# Fitting a nanobody to a strand and its flanking helices on a MobA-like protein

An exposed β-strand poses two chemical problems for a binder: its backbone needs precisely placed hydrogen-bond partners, and its side chains need complementary neighbours. On this target, a MobA-like NTP transferase domain-containing protein from Pseudomonadota, the site combined hydrophobic and acidic residues along such a strand with small side chains on an adjacent helix.

Target sequence: MSPPFPPSSAPVVIVLAAGRGERFSASGGSVHKLAALLAGRPVLEHVLAAVRSSGLPHHLVQADASRPGMGDSIAAGVRATADAPGWLILPADLPLVCGESLRAVAAALAQHAAAVPMYQGTRGHPVGFSVACRGGLLNLKGNQGAAPVLRAYQAMNSIAFLELDDIGIVTDIDTVEDLERAEVLLAAR

Starting nanobody (VHH): EVKLVESGGGLVQPGGSLRLSCAASGFIFSNYNMAWYRQTPGKQRDLVADIRLYGGTKYGDSVKGRFTISRDNTKNTVYLQMNSLKPEDTAVYYCTARRVISSSPQPGYRSWGQGTQVTVSS

This is the structural model for those sequences.
């Protein structure tokens, strides 16, 4: 008996690594927040390791002066992977996210236009979008995130909210204090 | 209305086996995580086994390797196979359900069955 595998046409994880990390610098960080060390490894490496453990394909979106906003970065990632059956939008500043959570969001897209992971009442990441959302994602511009795409499907009962037992989906790194709290959470695992 | 009815409890000798069943109704079974908890008098309810839509199965440390949780979505039933039973497994066993997939962002509440007694003694 073979375990289930993500198919080669599985949803693609778009890892958003284009942010400047200004709050982290202002809080006293001496390097970009994605390069800051958490348990001896860069924040970005923790995220990429979780993506690898999920077995899902991914596309890393890095900083580009021609694409200054979050919406621009999302659209670029979707354009580069336009043939995918869906997308998971994952900011690169969530080093504690679990690969199992990525798989859960991806699986929900088989039956829903979008999927939002929840941790104890708080919306987390990644947010998943099926192929139905391609046009909306490609049209994102500027500093908007994916919220307008989600709003398009709210009234149609097409969003799945997934209760996950993974604090990593809501633990983003914006300041040095956030990194210190992430160290404590990681050590407790 | 969520309804959970446990069965299969009883008296068994150490080393023996029992299979608990929990018949579920009143909800879309495939949208719920299911679990078994147990409680001895004067103690909190403890997780025995959890079978999740996402993330597989989870077991309490004291039952790993001896207990197996499973579910049958066509019969709306969750099972707990308990092998190599010990006196410390004596407890009331509760079936639970928690909605995981919904169209609302509000968290699902855990619903509880009435429980079934398992007694392991020589």
């Amino acid at each position: 008996m073979s375990p289930p595998f993500p198919p080669s046409s599985a949803p693609v994880v778009i890892v958003l690594a284009a942010g400047r990390g200004e709050r982290f610098s202002a809080s006293g960080g001496s390097v970009h927040k994605l390069a800051a060390l958490l348990a001896g490894r860069p924040v970005l490496e923790h995220v990429l390791a979780a993506v690898r453990s999920s077995g899902l394909p991914h596309h890393l979106v890095q900083a580009d002066a021609s694409r200054p906003g979050m919406g621009d970065s999302i659209a670029a990632g979707v354009r580069a992977t336009a043939d995918a059956p869906g997308w998971l939008i994952l900011p690169a500043d969530l080093p504690l996210v679990c690969g199992e959570s990525l798989r859960a969001v991806a699986a929900a897209l088989a039956q829903h236009a979008a999927a939002v992971p929840m941790y104890q009442g708080t919306r987390g990441h990644p947010v998943g979008f099926s192929v139905a959302c391609r046009g909306g994602l490609l049209n994102l511009k500027g500093n908007q995130g994916a919220a307008p795409v989600l709003r398009a499907y709210q009234a149609m009962n097409s969003i799945a909210f997934l209760e996950l037992d993974d604090i990593g989906i809501v633990t983003d790194i914006d300041t040095v204090e956030d990194l210190e709290r992430a160290e404590v959470l990681l050590a407790a695992r | 209305e969520v309804k959970l009815v446990e069965s299969g409890g009883g008296l068994v000798q150490p080393g023996g086996s029992l299979r608990l069943s929990c018949a579920a109704s009143g909800f879309i079974f495939s949208n719920y995580n299911m679990a078994w908890y147990r409680q001895t008098p004067g103690k909190q309810r403890d997780l025995v086994a959890d079978i999740r839509l996402y993330g597989g199965t989870k077991y309490g440390d004291s039952v790993k390797g001896r207990f197996t949780i499973s579910r049958d979505n066509t019969k709306n039933t969750v099972y707990l196979q308990m092998n190599s039973l010990k006196p410390e497994d004596t407890a009331v066993y509760y079936c639970t359900a928690r909605r995981v997939i919904s169209s609302s962002p509000q968290p699902g509440y855990r619903s509880w069955g009435q429980g079934t007694q398992v007694t392991v003694s020589s």

Numbering is sequential along each chain and follows no antibody scheme. Initially, Val100 and Ser102 in the binder's CDR3 formed backbone-to-backbone hydrogen bonds with target Glu163 and Phe161, respectively. Binder Ile101 lay against target Leu162, binder Ser103 hydrogen-bonded to target Asn157, and binder Pro105 rested on target Met118 and Phe161. From CDR2, Tyr54 reached target Ala104 and Ala107.

All structures and changes in binding described here were predicted by computation, and none was checked by measurement.

## 1. Binder p.Gly55Ser

After p.Gly55Ser, the binder showed a predicted gain in affinity over the starting design. This CDR2 glycine had grazed target Glu100, whereas serine lightly touched Asp165 in a target loop. Elsewhere, binder Arg52 gained a salt bridge to that aspartate, and binder Tyr54 and Val100 settled against target Leu164 and Glu163, respectively, while binder Pro105 lost target Met118. Serine may have helped indirectly by restricting a flexible loop. The mutation was carried forward.

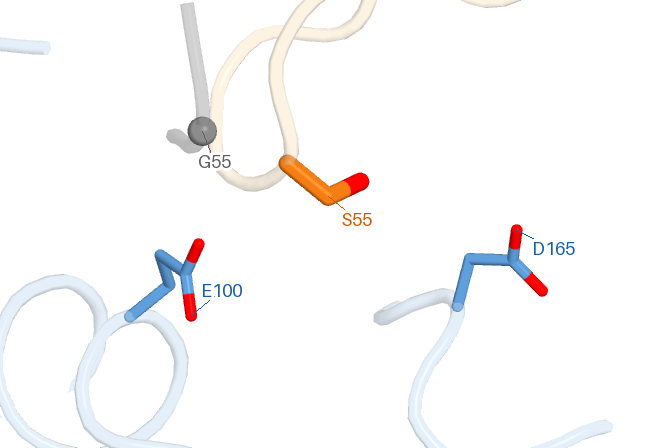
Binder p.Gly55Ser near target Glu100 and Asp165, with the old residue in gray, the new in orange and the target's in blue. Here and below, any dashes link polar atoms that lie close in one sampled model; a bond that most other predictions lack is treated as absent in the text.

## 2. Binder p.Tyr54Met

Incorporating p.Tyr54Met was predicted to leave affinity about level with the best design so far. Tyrosine had spanned target Ala104 and Leu164, and methionine retained only Ala104. A flexible hydrophobic chain apparently served adequately on this nonpolar patch, but it offered no advantage, and tyrosine stayed.

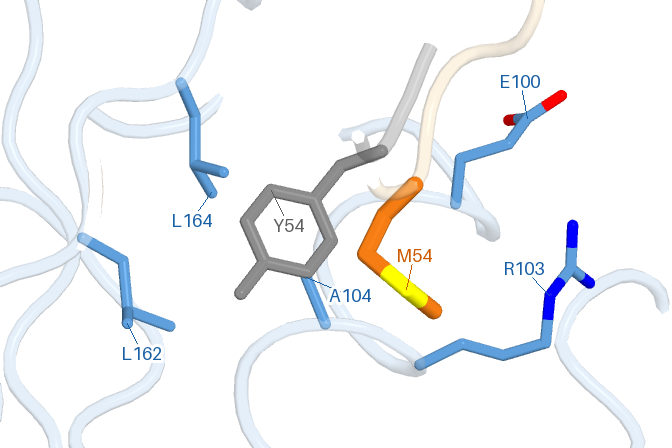
Binder p.Tyr54Met with nearby target residues, including Ala104, Leu162 and Leu164.

## 3. Binder p.Pro105Phe

The p.Pro105Phe variant was expected to bind far less strongly than the best design so far. Proline had sat against the ring of target Phe161, but the variant could not be placed reliably, so its contacts were unknown. Added bulk or loss of proline's backbone constraint may have disturbed CDR3.

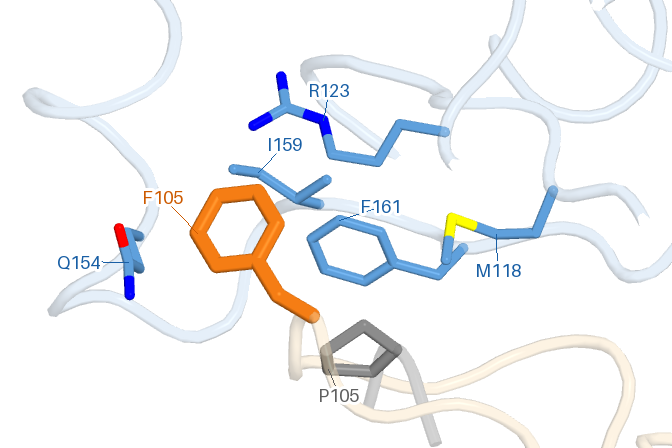
Binder p.Pro105Phe with target residues including Met118, Arg123 and Phe161.

## 4. Binder p.Tyr54Lys

The computed affinity conferred by p.Tyr54Lys trailed that of the best design so far by a wide margin. Tyrosine had covered target Ala104 and Leu164, whereas lysine yielded no dependable binding arrangement. Since the similarly flexible methionine was tolerated, the likely problem was placing a charge against a nonpolar surface.

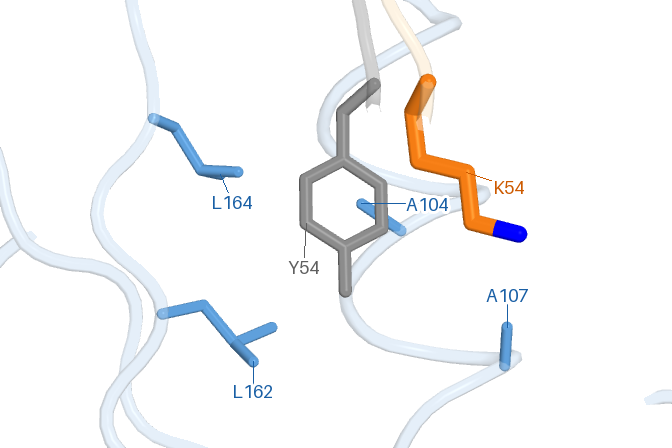
Binder p.Tyr54Lys beside target Ala104, Ala107, Leu162 and Leu164.

## 5. Binder p.Pro105Val

After p.Pro105Val, the binder showed a large predicted loss in affinity relative to the best design so far. No trustworthy complex emerged to show whether valine could replace proline against target Phe161. Valine is nonpolar and close to proline in size, so hydrophobicity alone seemed insufficient, and its β-branching may have suited the loop poorly.

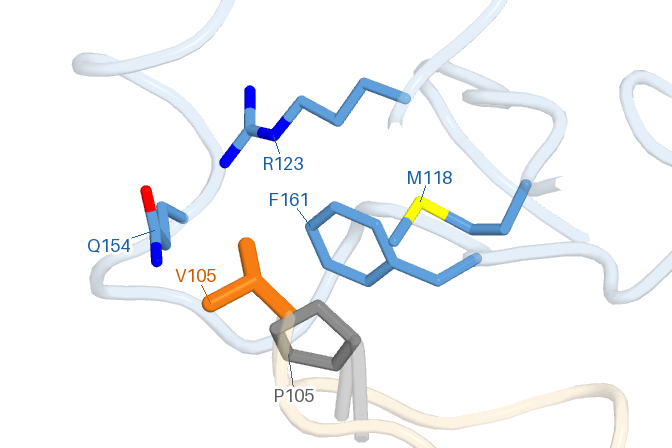
Binder p.Pro105Val near target Met118, Arg123, Gln154 and Phe161.

## 6. Binder p.Pro105Gln

Incorporating p.Pro105Gln left modelled affinity about equal to that of the best design so far. The binder shifted, exchanging proline's contact with target Phe161 for a backbone hydrogen bond to target Arg123. Binder Tyr54 moved from target Ala104 and Leu164 to Ala107 and Ala108. The backbone of target Glu163 lost its hydrogen bond with binder Val100 and gained one from binder Arg52. These exchanges apparently cancelled out, so proline was replaceable in a different arrangement, although the mutation was not kept.

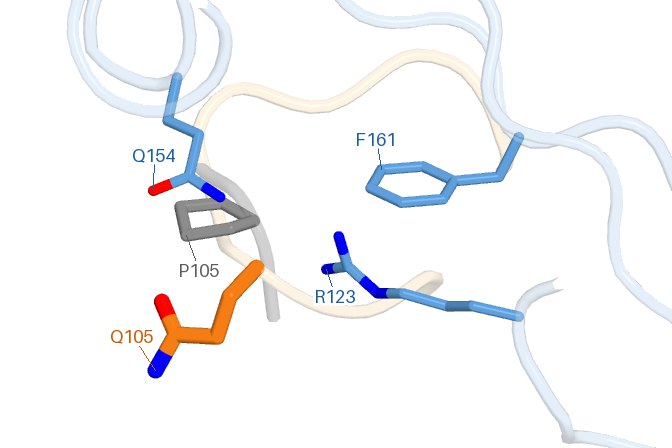
Binder p.Pro105Gln near target Arg123, Gln154 and Phe161, with the old binder superposed on the new pose.

## 7. Binder p.Ser104Phe

The p.Ser104Phe variant was predicted to bind less strongly than the best design so far. Serine and phenylalanine both merely brushed target Phe161, so the added ring in CDR3 found no substantial packing. The contacts did not explain the loss.

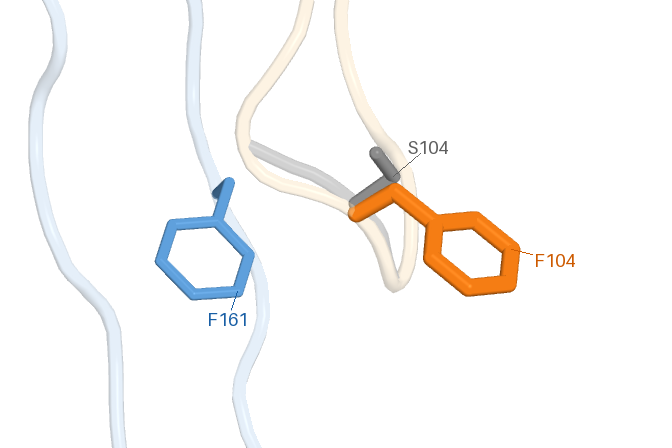
Binder p.Ser104Phe beside target Phe161.

## 8. Binder p.Pro105Ala

The predicted affinity conferred by p.Pro105Ala fell short of that of the best design so far. Alanine still lay against target Phe161, suggesting that proline contributed shape or rigidity beyond that contact. Proline stayed, matched only by glutamine with its rearranged interface.

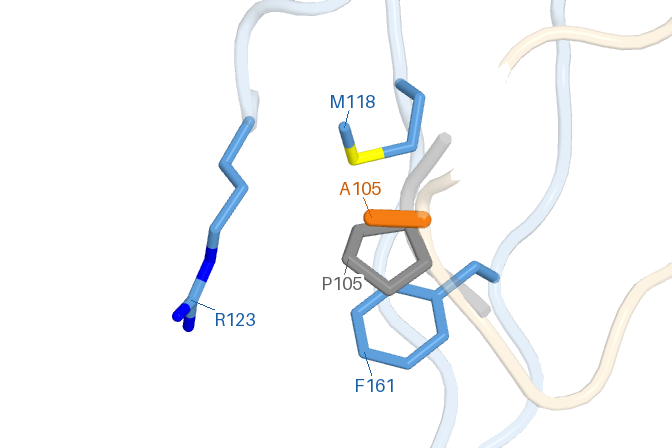
Binder p.Pro105Ala with target Met118, Arg123 and Phe161.

## 9. Binder p.Ser103Trp

After p.Ser103Trp, computed affinity dropped far below that of the best design so far. In that design, serine made only glancing contact with target Asn157, Ile159 and Phe161, where a helix gives way to the strand. The variant had no reliable placement, perhaps because an indole ring was too large for this corner.

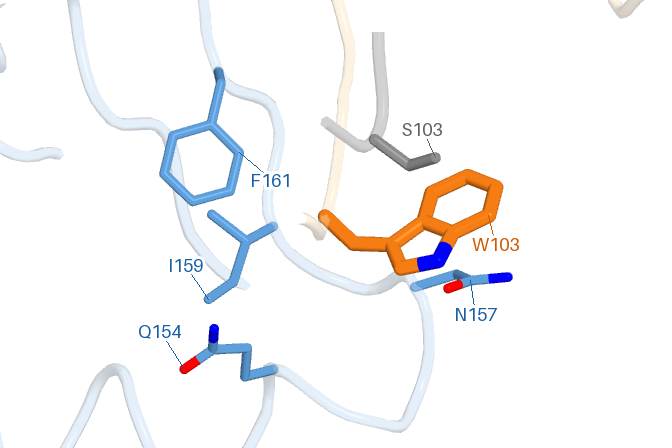
Binder p.Ser103Trp near target Gln154, Asn157, Ile159 and Phe161.

## 10. Binder p.Val100Gly

Incorporating p.Val100Gly reduced predicted affinity relative to the best design so far. Glycine preserved the backbone hydrogen bond to target Glu163 but lost valine's packing against it. New contacts did not compensate: binder Tyr54 reached target Leu162, binder Ile101 reached target Ala160, and binder Lys58 formed a salt bridge with target Asp165. Valine probably supplied both contact surface and a preference for the extended backbone that strand pairing requires.

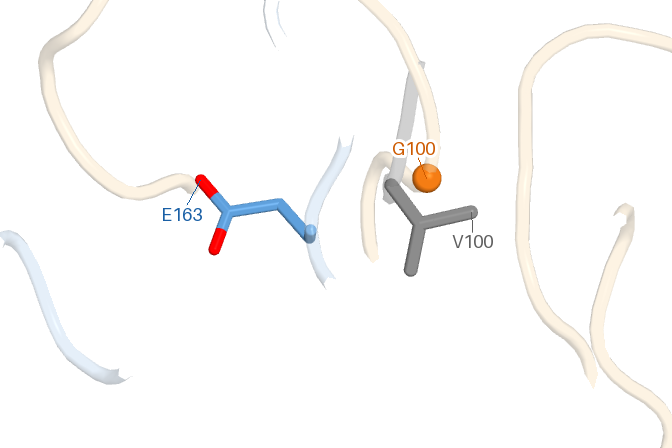
Binder p.Val100Gly opposite target Glu163.

## 11. Binder p.Ile101Val

The p.Ile101Val variant was expected to bind about as strongly as the best design so far. Both β-branched side chains rested against target Leu162, suggesting that isoleucine's extra carbon added little. Isoleucine was retained.

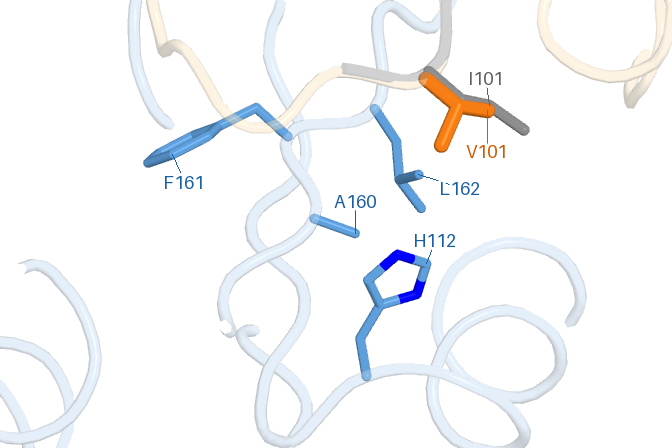
Binder p.Ile101Val with target His112, Ala160, Phe161 and Leu162.

## 12. Binder p.Ile101Tyr

The modelled affinity conferred by p.Ile101Tyr lagged far behind that of the best design so far. Isoleucine had fitted against target Leu162, but the tyrosine variant gave no credible complex. Given the tolerance for valine, a long, polar-tipped ring may have crowded the backbone pairing on either side.

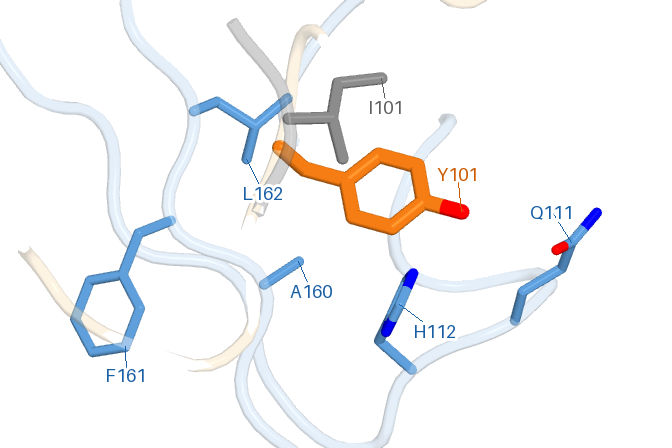
Binder p.Ile101Tyr with target residues including His112, Ala160 and Leu162.

## 13. Binder p.Ser103Thr

After p.Ser103Thr, the binder showed a predicted gain in affinity over the best design so far. Where serine had only skimmed the surface, threonine nestled against target Asn157. Its extra methyl group plausibly filled a small gap that could not hold tryptophan. The mutation was carried forward alongside p.Gly55Ser.

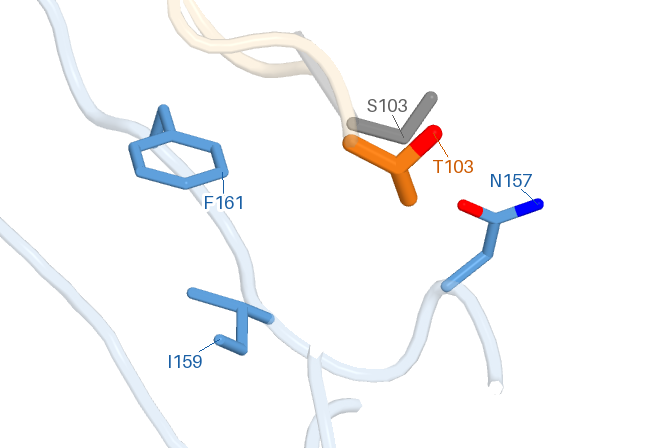
Binder p.Ser103Thr beside target Asn157, Ile159 and Phe161.

## 14. Binder p.Tyr54Phe

Incorporating p.Tyr54Phe boosted computed affinity beyond that of the best design so far. Phenylalanine kept the contacts with target Ala104 and Leu164 and added Leu162. Removing the hydroxyl probably let the ring sit more fully on this nonpolar patch, consistent with methionine's tolerance and lysine's penalty. This mutation was also kept.

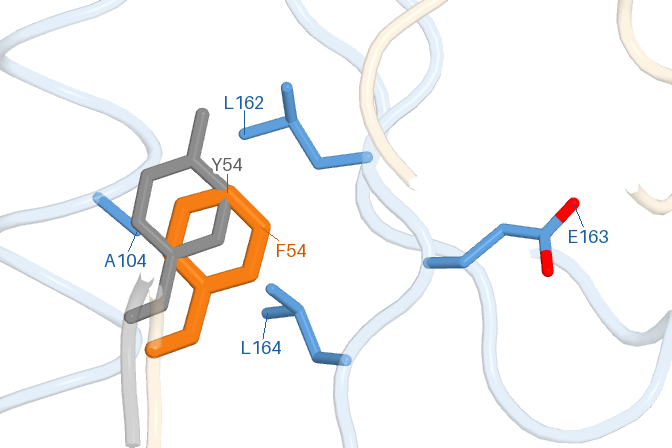
Binder p.Tyr54Phe with target Ala104, Leu162, Glu163 and Leu164.

## 15. Binder p.Ser102Asp

The p.Ser102Asp variant was predicted to bind far less strongly than the best design so far. Serine had paired its backbone with target Phe161, and the variant's position remained uncertain. A carboxylate near target Glu163 may have been repelled, or been costly to desolvate. Serine stayed.

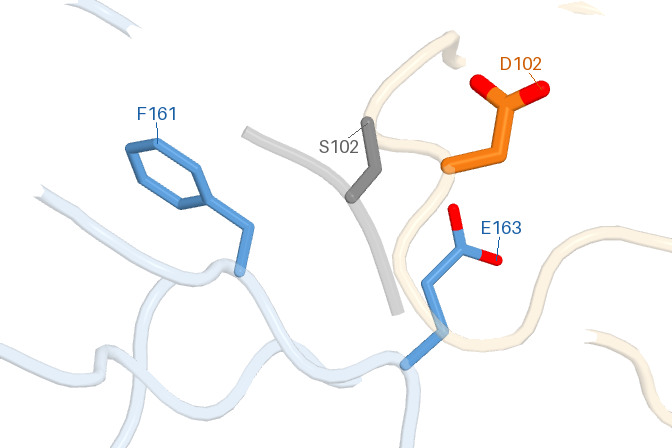
Binder p.Ser102Asp near target Phe161 and Glu163, with the variant superposed on the earlier design's pose.

## The final design and what the target favored

The best design overall combined p.Gly55Ser, p.Ser103Thr and p.Tyr54Phe.

Final sequence: EVKLVESGGGLVQPGGSLRLSCAASGFIFSNYNMAWYRQTPGKQRDLVADIRLFSGTKYGDSVKGRFTISRDNTKNTVYLQMNSLKPEDTAVYYCTARRVISTSPQPGYRSWGQGTQVTVSS

It was predicted to bind far better than the starting nanobody, with moderate confidence in the modelled interface.

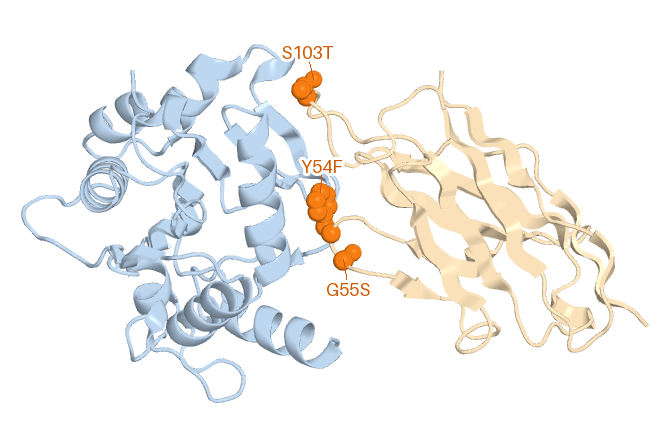
The final complex, with the target in pale blue, the binder in pale orange and the side chains changed from the start as orange spheres.

The predictions favored a CDR3 paired with the target strand through the backbones of binder Val100 and Ser102. Around that pairing, they preferred compact binder side chains: valine at 100, isoleucine or valine at 101, threonine at 103 and proline at 105, where glutamine was tolerated in a shifted pose.

In CDR2, they favored a nonpolar ring at 54 against target Ala104, Leu162 and Leu164, and serine over glycine at 55. The target's acidic residues had polar partners in the final model: Asp165 took a salt bridge from binder Arg52 and a hydrogen bond from binder Ser55, while Glu163 took a salt bridge from binder Arg98 and a hydrogen bond from the backbone of binder Gly108.

On the binder, the predictions argued against lysine at 54, aspartate at 102, glycine at 100, alanine or valine at 105, and the bulky aromatics tried at 101, 103, 104 and 105.